Interviewer: What is the target?

Designer: A DUF1684 domain-containing protein from a Chloroflexota bacterium, possibly just one domain of it.

Interviewer: Here are the sequences.

Target: MLSPRWFTYEPRFRFTSTIEPDLAQLALGSTRERERSAERLGWFDLVIGGVDCRLAVTRLLEPGVPKDSLQIFFRDLTTGEETYGLGRYLDLEEAGEGSYVVDFNRAYNPACAYSPHYNCPVPPAENRLEVAVTAGEMTPR

Starting minibinder, 79 residues: NEEEKEEIIERMKRRIYLAGLDEDEKKEFDKKVEKIRKKVKEKNLNAEELNIALMALMLYFGGEIDEDEYKKLVRAVRR

Folding the sequences together gives this model.
Amino acid sequence: MLSPRWFTYEPRFRFTSTIEPDLAQLALGSTRERERSAERLGWFDLVIGGVDCRLAVTRLLEPGVPKDSLQIFFRDLTTGEETYGLGRYLDLEEAGEGSYVVDFNRAYNPACAYSPHYNCPVPPAENRLEVAVTAGEMTPR
Amino acid sequence: NEEEKEEIIERMKRRIYLAGLDEDEKKEFDKKVEKIRKKVKEKNLNAEELNIALMALMLYFGGEIDEDEYKKLVRAVRR
């Protein structure tokens, strides 16, 4: 039986940051062999667990996706261990004055963790973090 | 608790929207989400009950359970 599981909330995985602008078109891989068209808006530069990390901030360029729907698609050292093997997603919310809340405690599994029928974006190579992000949703049981 | 429930719903919607649904599928998913939202208010569902209902919907749209199984799971959380 698949049941959602979550790490205990950990304040050290919550950040507030601004996006360093760096606009580019991306073709993200996906679970169903189709590329997903996306746009990188820029980067967050964060120190996570003492490790300097850089994360691309992306928006899918598909009909019906809100223009203000910004995500981080990422992998970390828990990926394929405590957390889902394809990576996890974060949705971004503005914190005012051009800042965003980046809270890995809210990182969640793609729908593909629960059904192979879905077609889910694969995190870009640059969003493979060299730190264990022990926050957010874990591999379903 | 009300903020938590809304967060749970919005996260599920985003998860599904990112999963490659076409426009018609998104509309149908939204209709079922609104039925669950209505049930939350009418039956005063807690966060755990809401999560079960939304997981059932995700499994149904993912083809992991059929409509009869979906309806049974959602009905079971109405206590």

Where is the site?

Designer: It spans target strands bearing R36, L60 and Y89, and the helical turns and loops from R106 to P121. The binder approaches mainly with its first and third helices. All structures and binding effects here are computed, not measured.

Interviewer: Before I order R to T at position 11, R to Y at 15 and G to Y at 20, do they hurt binding?

Designer: Yes, predicted binding suffers badly, and no reliable pose emerges. The binder's R15 originally lies against target Y108, P110 and A111, hydrogen-bonds to N109's backbone and forms a salt bridge with E137. Tyrosine cannot replace that charge, a plausible cause, though three simultaneous mutations prevent assigning blame.

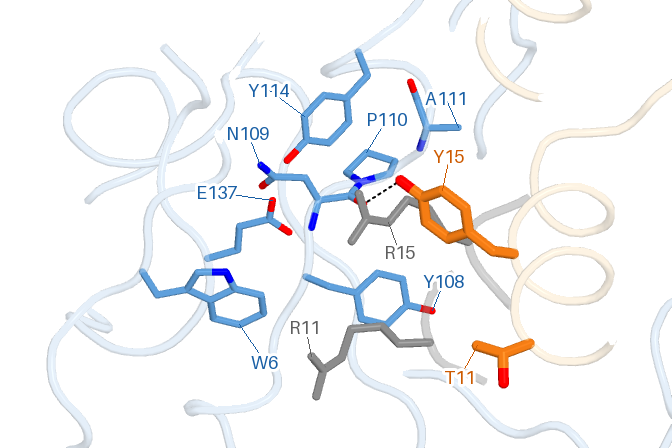
R to Y at 15 and R to T at 11 near target W6, Y108 and E137, with old side chains gray, new ones orange and target residues blue. Only one of the repeated predictions is pictured each time, with dashes for its possible hydrogen bonds; the text follows the consensus of the predictions, so the two can differ.

Interviewer: Characterise the effect of M to L at position 58.

Designer: Favourable: predicted binding improves, making this variant the parent. Leucine, on the third helix, gives up target A111 but keeps Y114, Y118 and the backbone hydrogen bond to Y118. Binder N51 also gains target P4. A less flexible hydrophobic side chain may settle more readily against those rings.

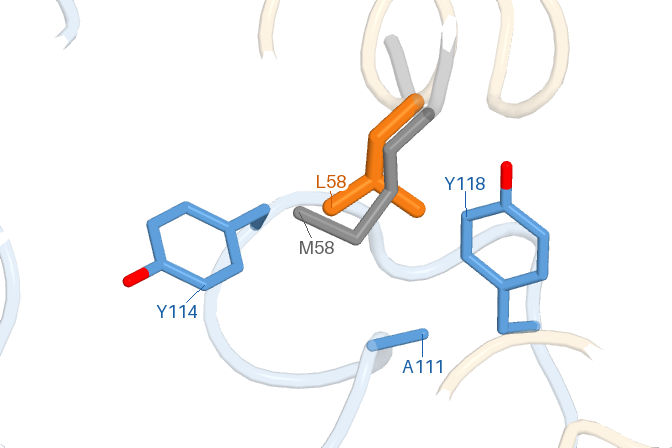
M to L at 58 beside target A111, Y114 and Y118.

Interviewer: What's the likely effect of A to F at 19, M to F at 55 and L to F at 58?

Designer: Likely a large loss in binding. Binder F19 reaches more of the target, including Y89, P110 and C120, while F55 and F58 retain their partners. However, binder R11 loses the target W6 and Y108 contacts it has in the parent. The combined bulk may displace the first helix despite the added contacts.

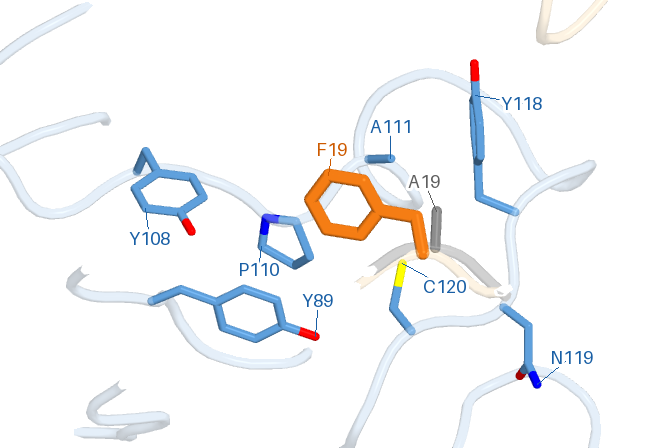
A to F at 19 among target Y89, P110, Y118 and C120.

Interviewer: Do E to N at 23 and I to L at 52 reduce binding?

Designer: No, predicted binding holds, and the parent stays. Position 23, on the second helix, only grazes the target either way, and leucine at 52 meets target L2 as isoleucine does.

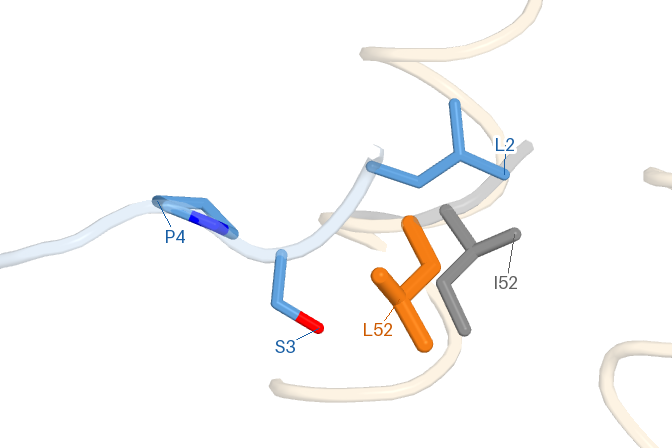
I to L at 52 near target L2, S3 and P4.

Interviewer: True or false: E to F at 7 with R to F at 11 would boost affinity.

Designer: False; predicted affinity drops sharply. Binder position 7 loses its salt bridge to target R106, and position 11 keeps Y108 but loses W6. A backbone hydrogen bond from binder G20 to target N119 also disappears. Rigid rings may fit poorly here, but neither mutation is isolated.

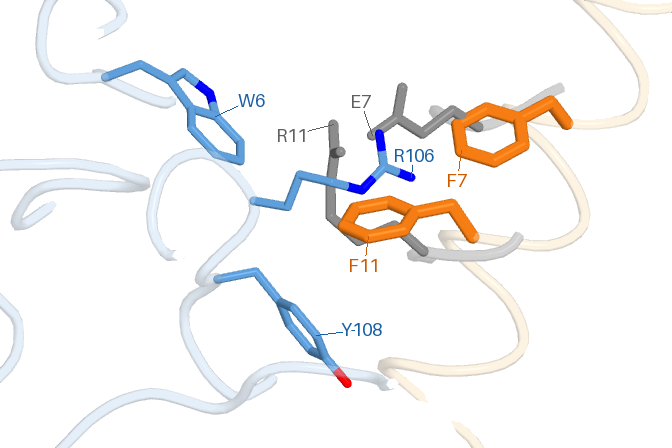
E to F at 7 and R to F at 11 near target W6, R106 and Y108.

Interviewer: Before I order E to K at 48, does it hurt binding?

Designer: No, it's predicted to be essentially neutral, so the parent stays. Glutamate only brushes target S3 and lysine finds no lasting partner, so charge probably matters little here.

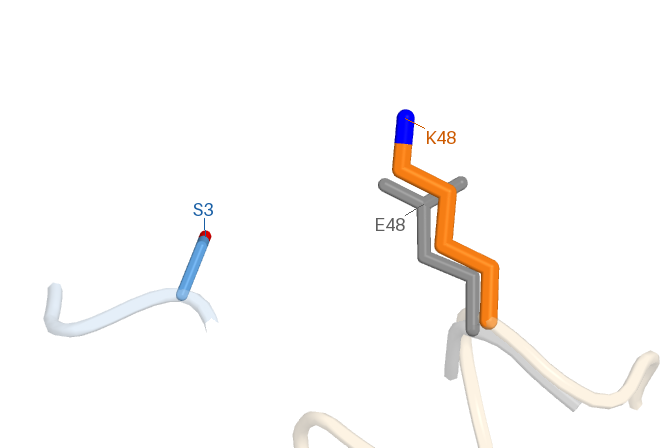
E to K at 48 near target S3.

Interviewer: Characterise E to Y at 64.

Designer: Unfavourable: predicted binding suffers. This binder loop residue trades a hydrogen bond with target S115 for contact with P116, and binder M55 loses target P4. A carboxylate seems a better partner for the serine's hydroxyl.

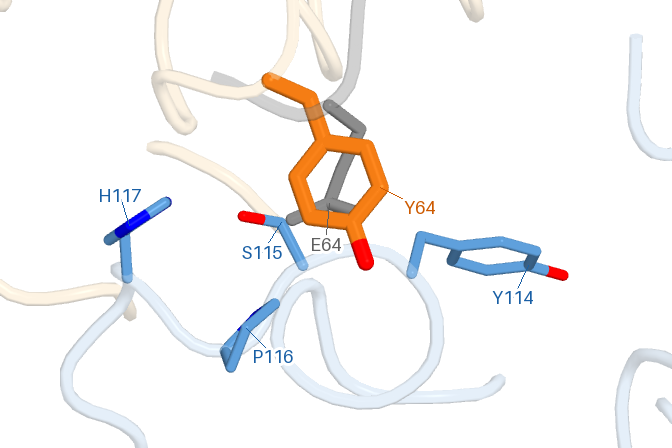
E to Y at 64 near target S115 and P116.

Interviewer: What's the likely effect of A to G at 19, L to H at 59 and E to D at 64?

Designer: Likely a gain, and this becomes the parent. Binder G19 loses target Y118 but retains its backbone hydrogen bond with N119. H59 exchanges target L2 and Y114 for M1, and the shorter D64 still bonds to S115. Binder R15 gains target Y114 and L58 gains A111, although other contacts lapse. Smaller residues may permit closer seating, but the credit belongs to the set.

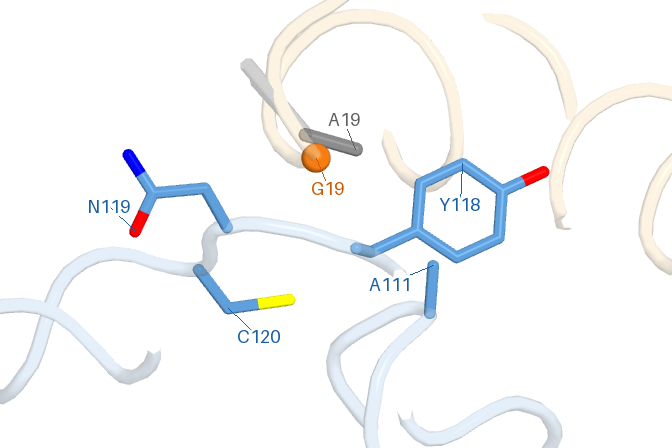
A to G at 19 beside target Y118 and N119.

Interviewer: Does E to L at 23 reduce binding?

Designer: No, computed binding holds, and the parent is unchanged. Leucine rests against target P63, which glutamate only skims, but this peripheral contact apparently adds little.

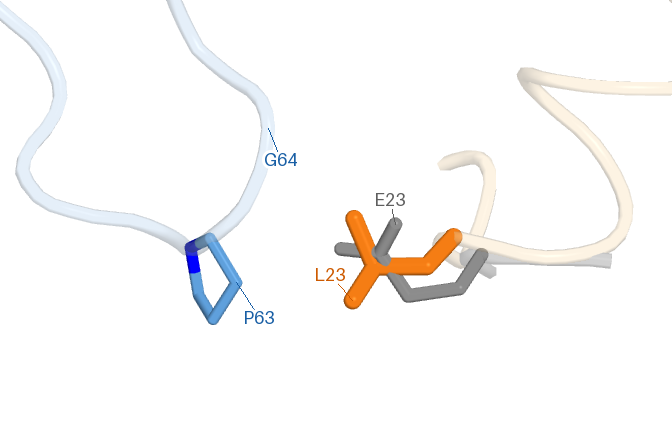
E to L at 23 near target P63 and G64.

Interviewer: True or false: R to F at 11 with L to K at 58 would boost affinity.

Designer: False; predicted affinity falls steeply, with no dependable pose. In the parent, R11 lies along target W6 and Y108, and L58 nestles among A111, Y114 and Y118. Burying lysine's charge there could be costly, though F11 may also contribute.

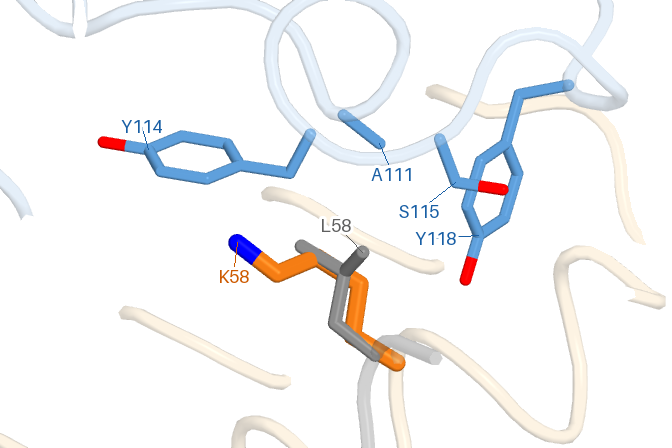
L to K at 58 near target A111, Y114 and Y118.

Interviewer: Before I order E to R at 7 and Y to Q at 17, do they hurt binding?

Designer: No, they're predicted to help, giving a new parent. Binder Q17 meets target P66, whereas tyrosine only brushes R36. Binder R14 gains target S69 while losing its D91 salt bridge, and L18 gains V65. Position 7 swaps a salt bridge with target R106 for a nearby like charge, normally a penalty. The new loop contacts may outweigh that, but neither mutation is isolated.

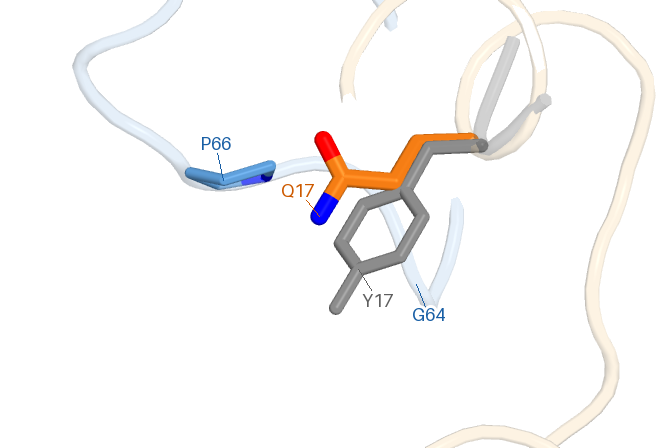
Y to Q at 17 near target G64 and P66.

Interviewer: Characterise G to R at 19.

Designer: Unfavourable in the prediction. Arginine reaches target Y118 but forfeits the backbone hydrogen bond to N119. Binder R15, I16 and L18 lose target P110, Y118 and L60 respectively, suggesting that a long side chain pushes the helix's end away.

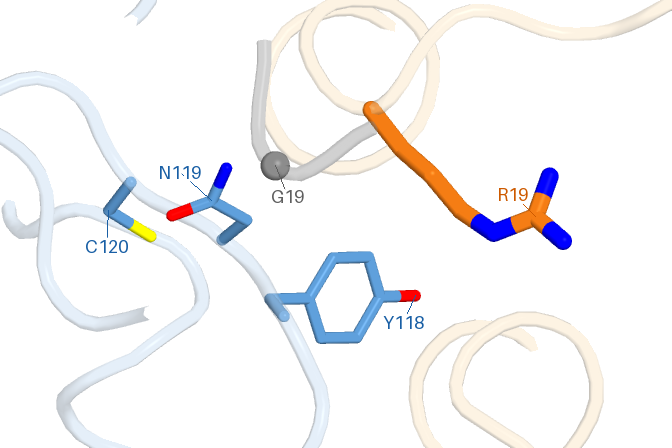
G to R at 19 beside target Y118, N119 and C120.

Interviewer: What's the likely effect of L to Q at 57?

Designer: Likely a loss. Leucine scarcely reaches target Y118 and glutamine has no steady partner, so direct contacts explain little. Binder R14, Q17 and L18 all lose target loop contacts, so leucine may help hold the binder's helices in place.

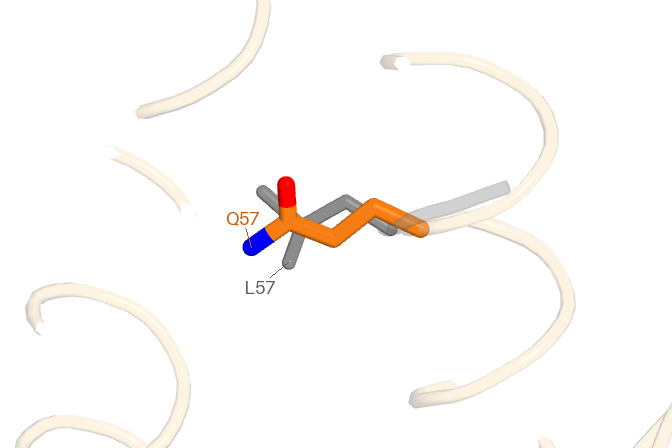
L to Q at 57, with no target residue close enough to draw.

Interviewer: Do E to K at 10, E to L at 23 and K to E at 71 reduce binding?

Designer: No, predicted binding holds, and the parent stays. Binder positions 10 and 71 have no persistent target contact with either charge. L23 again meets target P63 and M55 regains P4, without evident benefit.

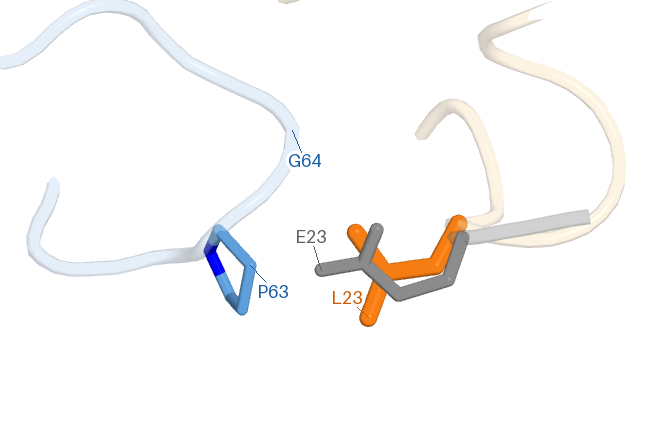
E to L at 23 beside target P63 and G64.

Interviewer: True or false: L to N at 18 would boost affinity.

Designer: False; predicted affinity stays level, leaving the parent in place. Asparagine keeps target Y89 and the backbone hydrogen bond to R36, loses L60 and V65, and forms hydrogen bonds with Q71 and Y108. In this mixed pocket, polar bonds seem to compensate for lost hydrophobic contact.

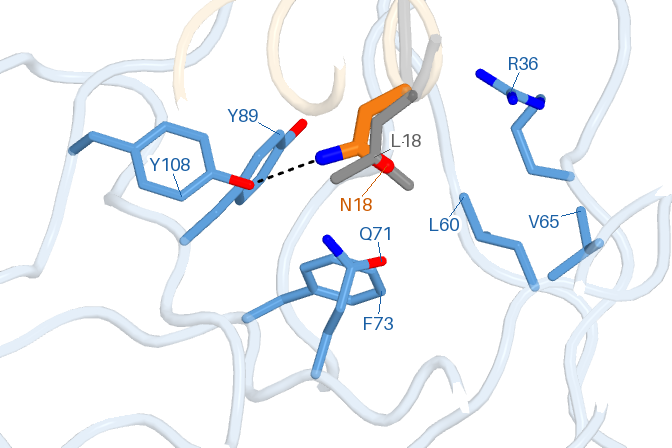
L to N at 18 among target L60, Q71, Y89 and Y108.

Interviewer: Before I order R to W at 7, G to Y at 20 and G to D at 62, do they hurt binding?

Designer: Yes, predicted binding suffers. Binder W7 gains target W6, and Y20 leans on R36. D62 bonds to target S115, but glycine's backbone bond to Y118 disappears, as does binder D64's bond to S115. The aspartates may compete, though any of the three mutations could be responsible.

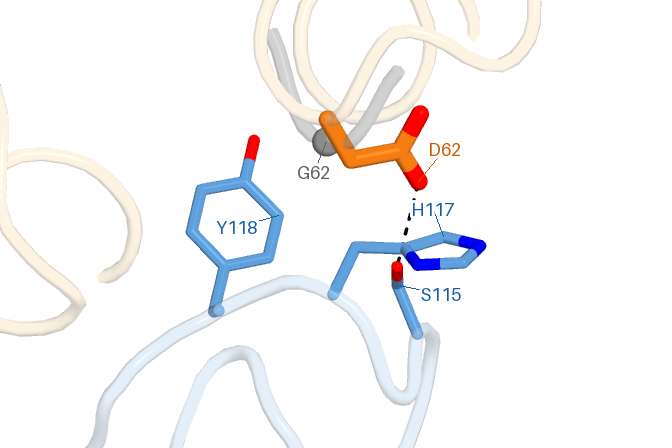
G to D at 62 near target S115, H117 and Y118.

Interviewer: Characterise R to H at 11.

Designer: Unfavourable: modelled binding weakens. Arginine lies against target W6 and Y108, whereas histidine only grazes Y108 and R106. Binder R14 and Q17 also lose target S69 and P66. Arginine's reach and flat, charged tip probably suit these aromatic rings.

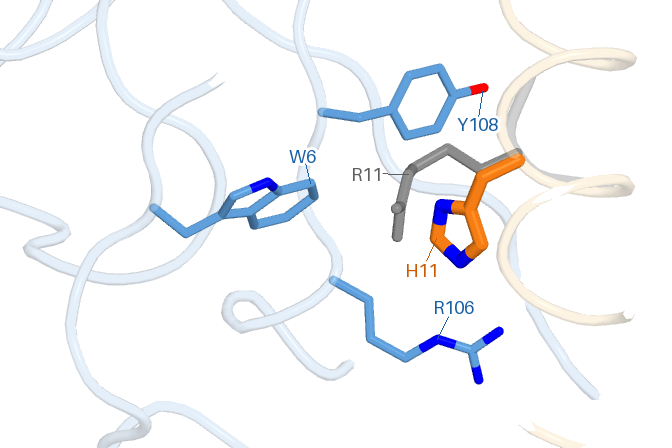
R to H at 11 near target W6, R106 and Y108.

Interviewer: What's the likely effect of I to S at 16, L to V at 21 and F to L at 61?

Designer: Likely a loss. Binder S16 largely gives up isoleucine's contact with target Y118. V21 gains that ring, and position 61 remains marginal. Contacts with target V65, P66 and S69 also vanish. Shrinking these hydrophobic residues may loosen the binder, but their effects can't be separated.

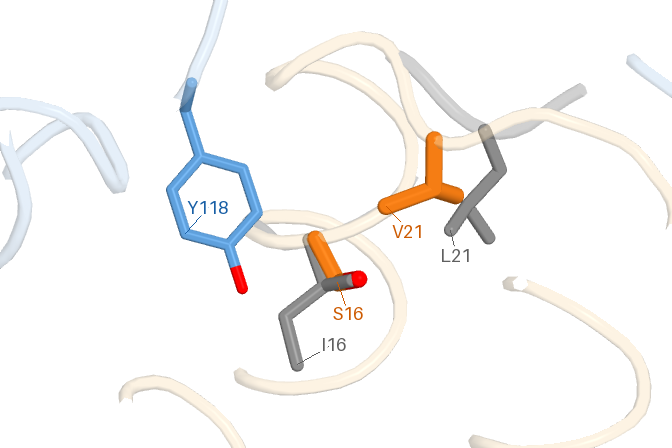
I to S at 16 and L to V at 21 near target Y118.

Interviewer: Which design comes out best?

Designer: The parent carrying E to R at 7, Y to Q at 17, A to G at 19, M to L at 58, L to H at 59 and E to D at 64. It is predicted to bind far better than the start, with a confidently modelled interface.

Final sequence: NEEEKERIIERMKRRIQLGGLDEDEKKEFDKKVEKIRKKVKEKNLNAEELNIALMALLHYFGGDIDEDEYKKLVRAVRR

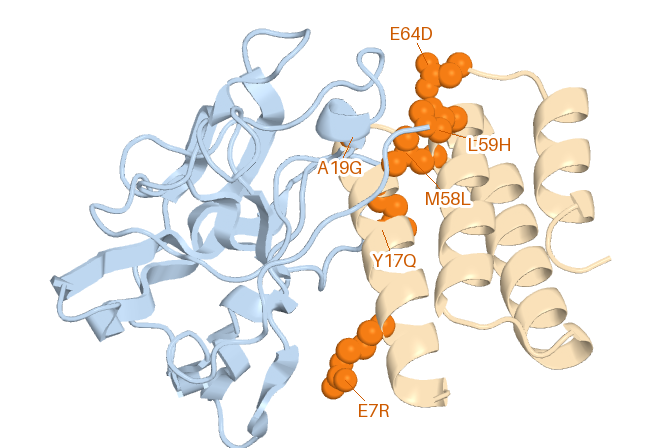
The final complex, with the target pale blue, the binder pale orange and side chains that differ from the start as orange spheres.

Interviewer: What does this target want from a binder?

Designer: On the first helix, the predictions favour R11 against target W6 and Y108, R15 paired with E137, and hydrophobic I16 against Y118. Position 18 accepts leucine or asparagine, while a tiny residue at 19 suits the backbone bond to target N119. The best design also has Q17 against target P66.

Around the third helix, they favour L58 among the target's tyrosines, L57 as probable support, and an acidic residue at 64 for target S115. G62 supplies a backbone bond to target Y118. Binder positions 10, 23, 48 and 71 look tolerant.

They disfavour bulk at 19, rings at 11, glutamine at 57 and tyrosine at 64. Lysine at 58 and aspartate at 62 are suspect too, though each appears only in combination with other mutations.